# Designing a minibinder for a lipocalin-like protein

The target is a lipocalin-like domain-containing protein from Alphaproteobacteria; the sequence shown may be a single domain of it. The binding site spans strands, neighboring loops and a short helical stretch.

Target sequence: MGTINSQNSDVGLAEELIGVWWLLTREDVTADGSQRVDPTLGPNPQGILTYTSNRFAAQFMKRDRSEKMAPEPSTRGVNNTGAIDGYDAYFGTYEVKPSTGEVMHKLEGALDASNVGIEVSRQMNVEGDRLVIRLDTTTPAGEPITRTLTWRRIG

Starting binder, 90 residues: MDFDEDSEEFREFRRLFRRVLREFVRALKRQGIRIRLEKNGEAHFKRFFRQFLRRNPRYAPFREFLDSGTFLRLFREMMREDEEVRDYFR

The two are predicted to dock like this:
Amino acid sequence: MGTINSQNSDVGLAEELIGVWWLLTREDVTADGSQRVDPTLGPNPQGILTYTSNRFAAQFMKRDRSEKMAPEPSTRGVNNTGAIDGYDAYFGTYEVKPSTGEVMHKLEGALDASNVGIEVSRQMNVEGDRLVIRLDTTTPAGEPITRTLTWRRIG
Amino acid sequence: MDFDEDSEEFREFRRLFRRVLREFVRALKRQGIRIRLEKNGEAHFKRFFRQFLRRNPRYAPFREFLDSGTFLRLFREMMREDEEVRDYFR
């Protein structure tokens, strides 16, 4: 029988992150609160995110893939997606900084081959069966946005 | 290399390159991107630097420099001389 001995800060983000997550929302918002839709994944994309003790894998899919519409490479921000024909996928290792909620991902494989070997940080918070991920990036036109992804644990 | 390293033109180029590298590194740090110089590091640097140049057209002359034979040597010199640049790529 498990015992609750300290629930406020002793359960680390690294332990809470382990599992399988299903994408609920992916929303881009400008500094003044306006919403934007990332054309590479469209509104309400599907996604799955898996963390083991030392590995991660992420996949995203546009709901309507009947239109082949990829942003020009010259308009991608450094934190934009690497989606091709409405699909994005990457995997690798990661390191958690529990004191800040920062998770650094090292991409060992990616659909966009130019992203293999980069490291990207994301701000992450887990509360029970919900994971929230935030990052700063831009629209394809270069407009600053904050991207927030909300996930539900499914395993 | 094509430059006369004692020329004022070369000294001006080196000063500008140092400023451009600082701006580049700061832009990457703001977006949470880390480039390691080991495996694929030069290719990543060139890709992100070209993206940076596209967004900063006043630095367009550096596009040809990136493919020159002197780029890696001067970049290594900047890492020795500039703590901010060095710390980012450490």

All structures here are computer models, and every effect on binding is predicted from them, not measured. Each variant is built from and compared with the working design, the best one so far. Mutations always refer to the binder.

## 1. What do A27E and K39E do?

Neither A27 in the binder's first helix nor K39 in the following loop has a steady target contact. The pair is computed to be strongly favorable and becomes the working design. E27 only grazes target T138, E39 makes no lasting contact, and binder Q31 now rests against target T137. These modest changes do not explain so large a gain.

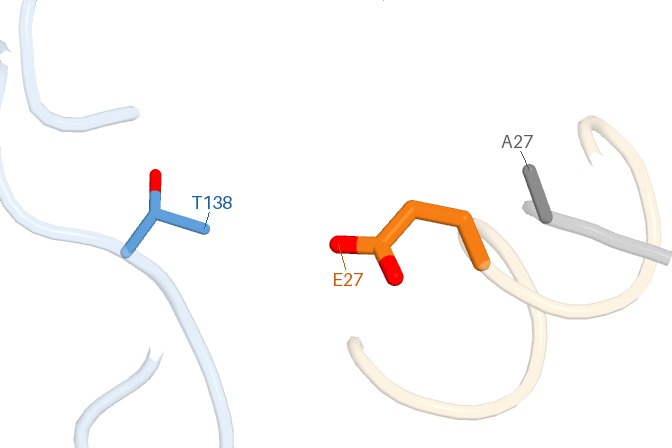
A27E near target T138, with the old side chain in gray, the new one in orange and target residues in blue. The close-ups each come from a single predicted structure, whose polar contacts are dashed; the discussion ignores those that don't recur across predictions.

## 2. How do R36Y and F48K fare?

Binder loop residue R36 forms a salt bridge with target E119, while F48 in helix 2 packs against target I118. This variant scores far below the working design, and the model cannot place it reliably. Tyrosine cannot form the salt bridge, and lysine brings charge to a nonpolar contact; either could be responsible.

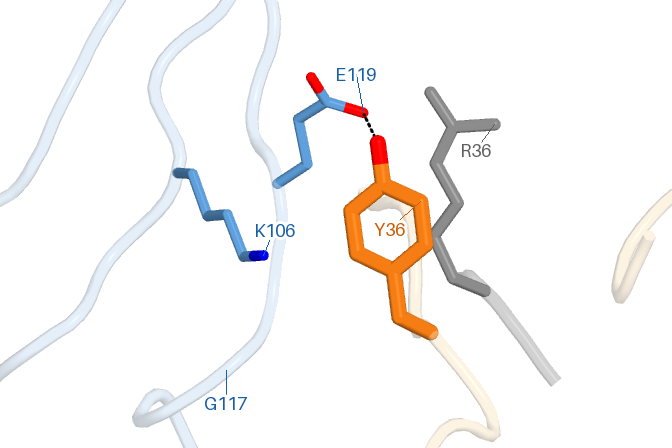
R36Y with target K106, G117 and E119.

## 3. What follows from F48H and R55E?

In binder helix 2, F48 meets target I118 and R55 lies against target G142. The mutations are predicted to destabilize the complex greatly. No dependable pose emerges, so any reason is tentative: histidine is more polar than phenylalanine, and glutamate reverses the charge at 55.

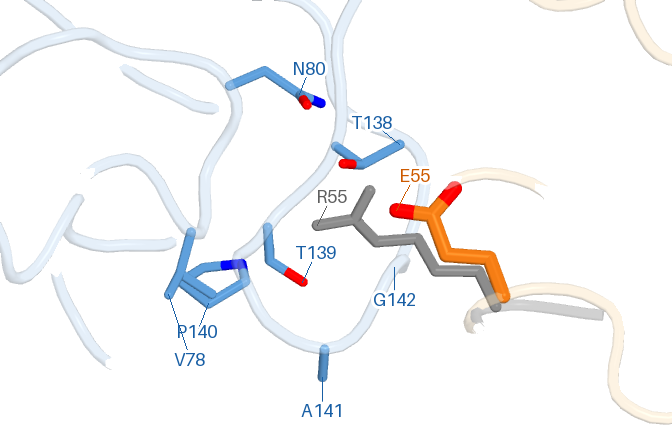
R55E, overlaid on the earlier design's pose, near target T138 to G142.

## 4. What about I33A with E39F?

Both positions lie in the binder loop, where I33 brushes target E119 and E39 has no steady partner. The variant is predicted to bind far worse. Its placement is uncertain, and the sparse original contacts offer little explanation, though isoleucine may support the loop's shape.

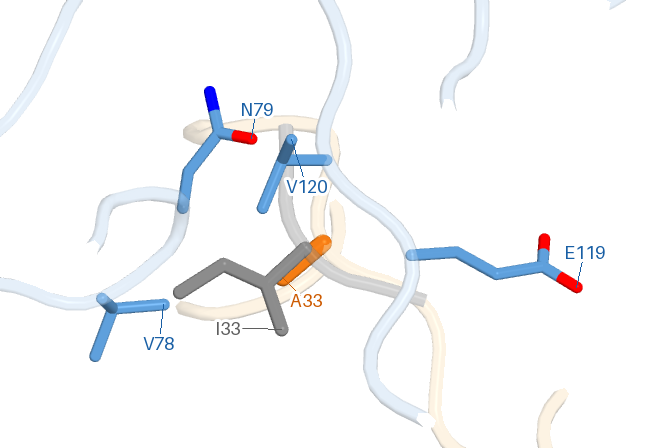
I33A with target V78, N79, E119 and V120.

## 5. What happens with I33N and H44D?

Binder I33 lightly touches target E119. H44, in helix 2, hydrogen-bonds to the backbone of target S114 and V116 and packs against I118. Together the mutations are expected to hurt badly, and the binding geometry is left unresolved. Aspartate may be poorly suited to sitting beside nonpolar I118, but the loss of I33 could matter as much.

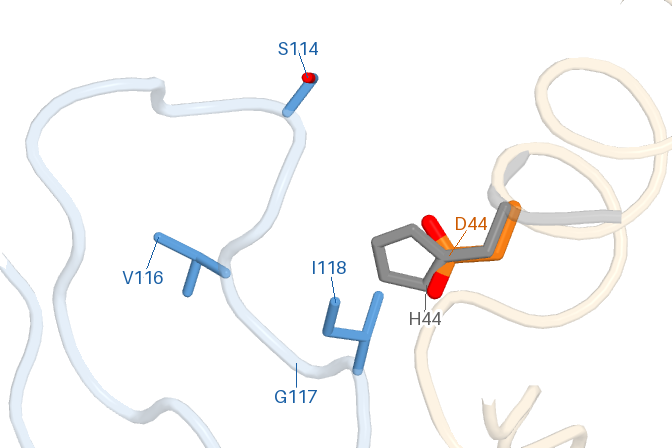
H44D, overlaid on the earlier design's pose, with target S114, V116, G117 and I118.

## 6. Where do R36K and E39W lead?

Binder R36 pairs with target E119, while E39 has no regular contact. The result scores below the working design. K36 still lies against E119 but loses the salt bridge, W39 finds no partner, and binder Q31 gains a backbone hydrogen bond to target N80. Arginine's broad charged tip may reach E119 better than lysine's, although tryptophan could share the blame.

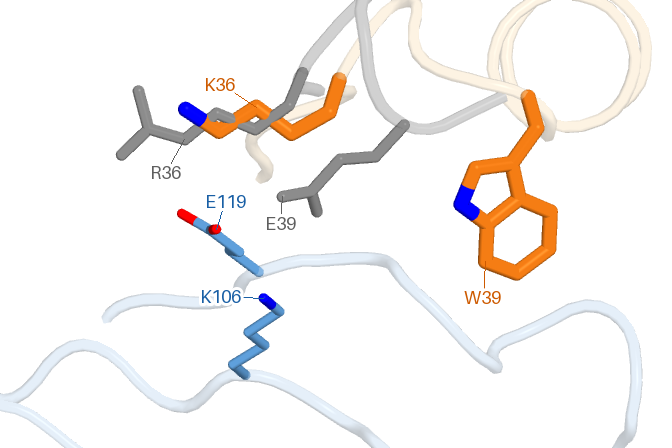
R36K and E39W with target K106 and E119.

## 7. What is the effect of H44P and R55Q?

Binder H44 bonds to the backbone of target S114 and V116 and touches I118; R55 rests on target G142. The pair is predicted to stabilize the complex and is carried forward.

P44 gives up the hydrogen bonds but keeps the I118 contact. Q55 hydrogen-bonds to target T138 and the backbone of T139 and P140, and packs against A141 and G142. Its amide, both donor and acceptor, plausibly suits this turn. Binder R47 also trades hydrogen bonds to the target's S114 backbone and N115 for a salt bridge with D112.

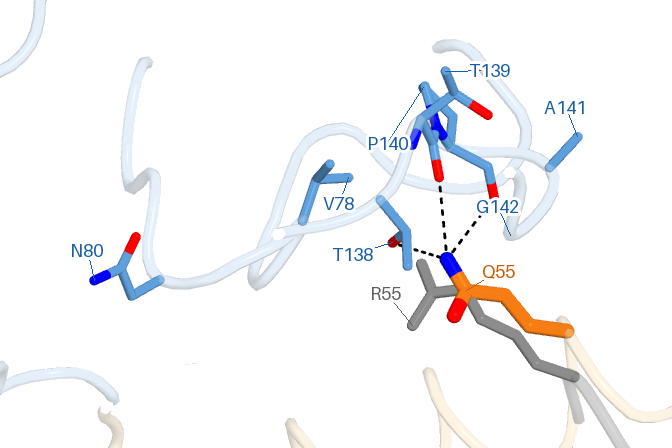
R55Q with target T138, T139, P140, A141 and G142.

## 8. How does the design respond to Q31N and R47Q?

Q31 in binder helix 1 packs against and hydrogen-bonds to target T137. R47 in helix 2 bridges to target D112, bonds to S114, touches G77 and sits near like-charged R76. The change is computed to be highly unfavorable.

N31 keeps T137 and adds hydrogen bonds involving target V78 and R122. Q47 touches target R76 and S114, as binder Q51 now does R76, but loses arginine's polar bonds. That loss may contribute, or the shorter N31 may shift the binder.

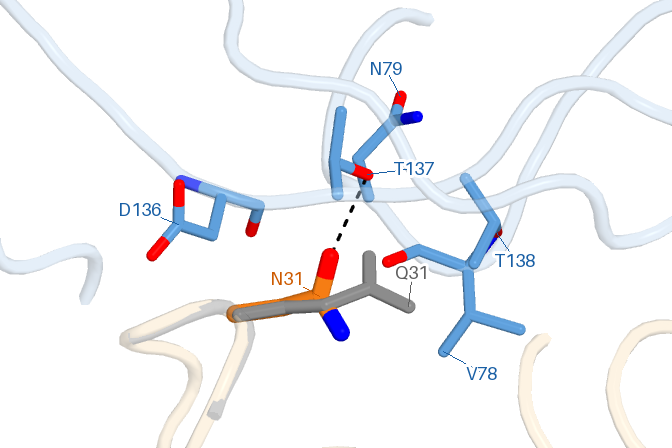
Q31N with target V78, N79, D136, T137 and T138.

## 9. What comes of F48L and R54D?

In binder helix 2, F48 contacts target I118, and R54 lies against target P73 and bonds to its backbone. Predicted binding is essentially unchanged, so the working design stays. Neither new residue holds a steady contact. Binder R47 swaps target D112 for N115, and R34 stops packing against target E119. Apparently neither the ring at 48 nor the P73 contact is indispensable.

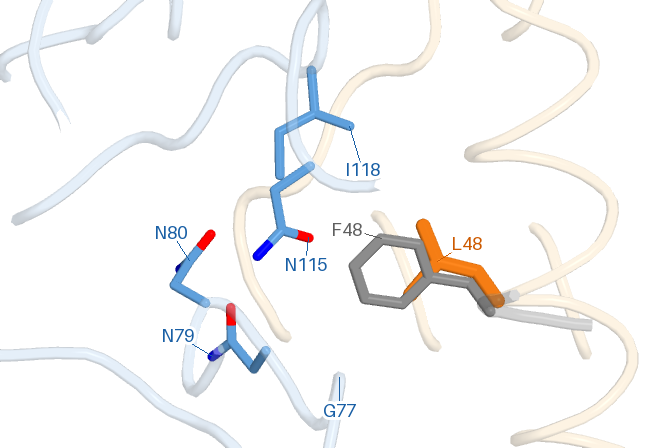
F48L with target G77, N79, N80, N115 and I118.

## 10. What do I33A and Q51D bring?

Binder I33 now rests on target N80, and Q51 in helix 2 on target V78. This variant is predicted to bind much worse. D51 moves against target R76, while binder L28, A33 and F48 all meet V78. Binder R34 and P44 lose their packing on target E119 and I118. Shortening these side chains may let the interface slip; I33A has now appeared in two poor variants, though never alone.

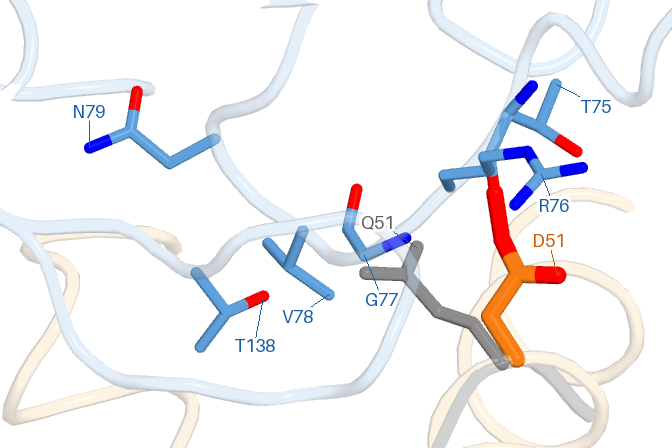
Q51D with target R76, G77 and V78.

## 11. How do N40L and R47Y turn out?

Binder loop residue N40 touches target G117, and R47 makes its polar bonds to target D112 and S114. The combination is expected to hurt. L40 reaches target G117 and I118, but binder P44 loses I118. Y47 packs against S114 and offers D112 a hydrogen bond in place of the salt bridge. Leucine may simply displace proline, and tyrosine may fit this polar patch less well.

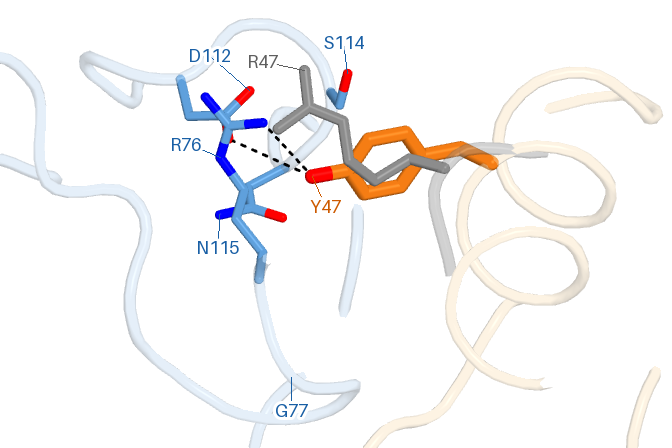
R47Y with target R76, D112, S114 and N115.

## 12. What results from R34E and F48L?

Binder loop residue R34 packs against target E119 and pairs with it backbone to backbone; F48 contacts target I118. The variant falls far below the working design in score. E34 keeps the backbone bond and touches target M104, but puts negative charge beside E119. L48 shifts to target V78, and binder R47 again exchanges D112 for N115. Since F48L was tolerated in variant 9, repulsion at 34 is the likelier cause.

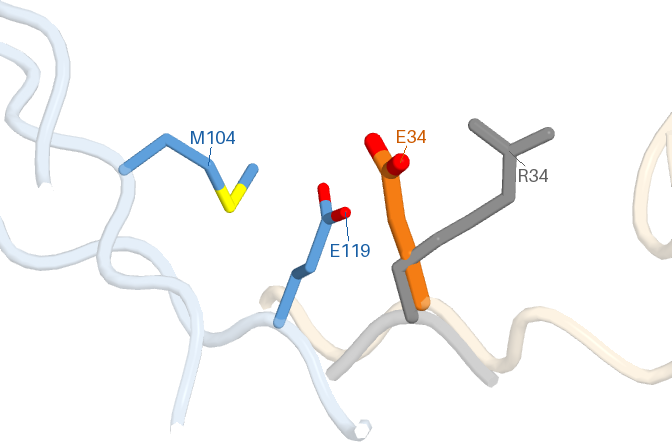
R34E with target M104 and E119.

## 13. What changes with Q55R and E83P?

Binder Q55 hydrogen-bonds along target T138 to P140, whereas E83 in helix 5 has no steady target contact. The pair is computed to be unfavorable. R55 retains only packing on target G142, P83 makes no lasting contact, and binder R47 gains a bond to target N115. This supports a role for glutamine in variant 7, although proline could also disturb helix 5.

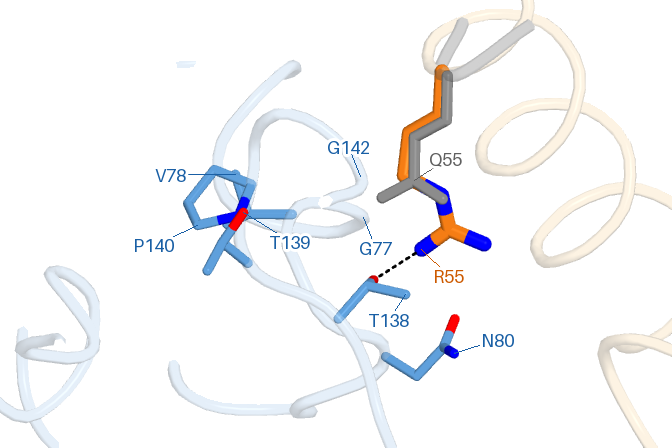
Q55R with target T138, T139, P140 and G142.

## 14. How do I35M and P44L play out?

Binder I35, in the loop, skims target I118, and P44 packs against it. The mutations are predicted to destabilize the complex severely. M35 still only skims I118, while L44 moves to target S114. Binder E39 loses a salt bridge it has in the working design with target K106, and Q55 loses its bonds to the target backbone. Such distant losses suggest that the new side chains shift the whole binder.

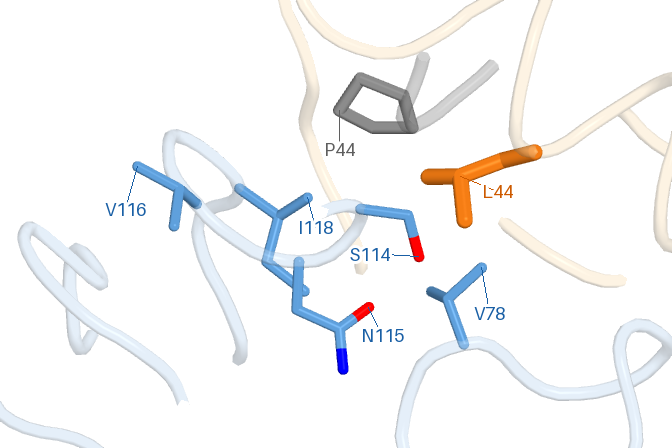
P44L with target S114, N115, V116 and I118.

## 15. What do D2E and A43R do?

D2, near the binder's N-terminus, has no steady target contact, and A43 in helix 2 just reaches target S114. The pair is expected to help and becomes the working design. E2 remains without a partner, while R43 packs against target A113 and S114. Its longer side chain probably covers surface that alanine leaves open. The gain comes even though binder R47 loses its salt bridge with target D112.

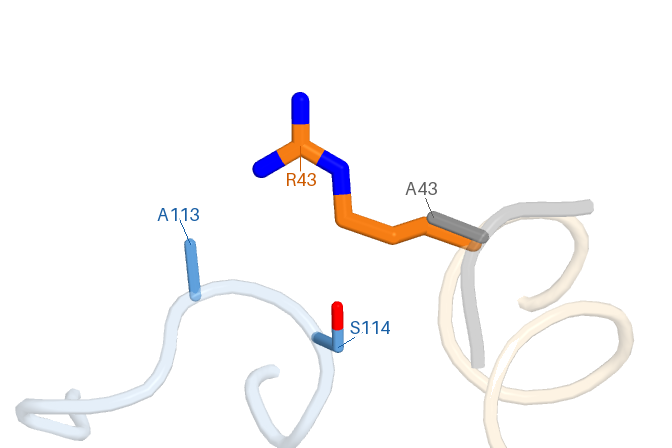
A43R with target A113 and S114.

## The resulting design

Variant 15 is the best overall, carrying D2E, A27E, K39E, A43R, H44P and R55Q. It is predicted to bind far better than the start, with a confidently modelled interface.

Final sequence: MEFDEDSEEFREFRRLFRRVLREFVRELKRQGIRIRLEENGERPFKRFFRQFLRQNPRYAPFREFLDSGTFLRLFREMMREDEEVRDYFR

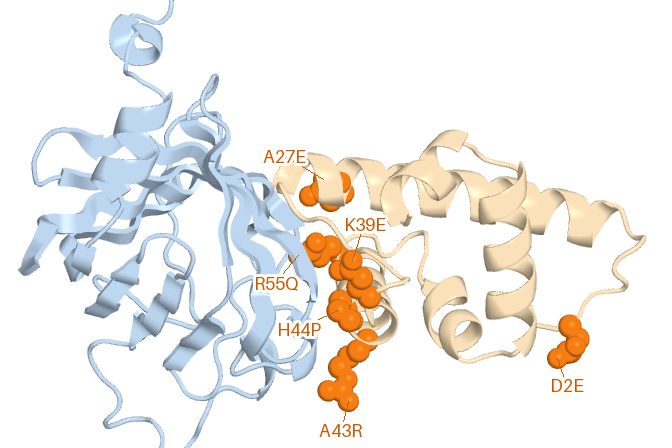
The final complex, with the target in pale blue, the binder in pale orange and side chains that differ from the start as orange spheres.

## What this target wants from a binder

The predictions favor a binder loop that runs along the target strand, with G32 and R34 pairing with the backbone of target S121 and E119. They favor arginine at binder 34 and 36 beside E119, while binder E39 pairs with target K106. From helix 1, R30 and Q31 hydrogen-bond to target T137.

On helix 2, the favored pattern is compact proline at 44 and a nonpolar residue at 48 near target I118, long arginines at 43 and 47 over the target's A113–S114 patch, and glutamine at 55 for the target's T138–G142 turn. The salt bridge to target D112 appears optional.

The predictions argue against an acid at binder 34, replacing R36 or R47, shrinking I33, polar residues at 48, and aspartate or leucine at 44. Because every variant pairs two mutations, each of these preferences remains an inference.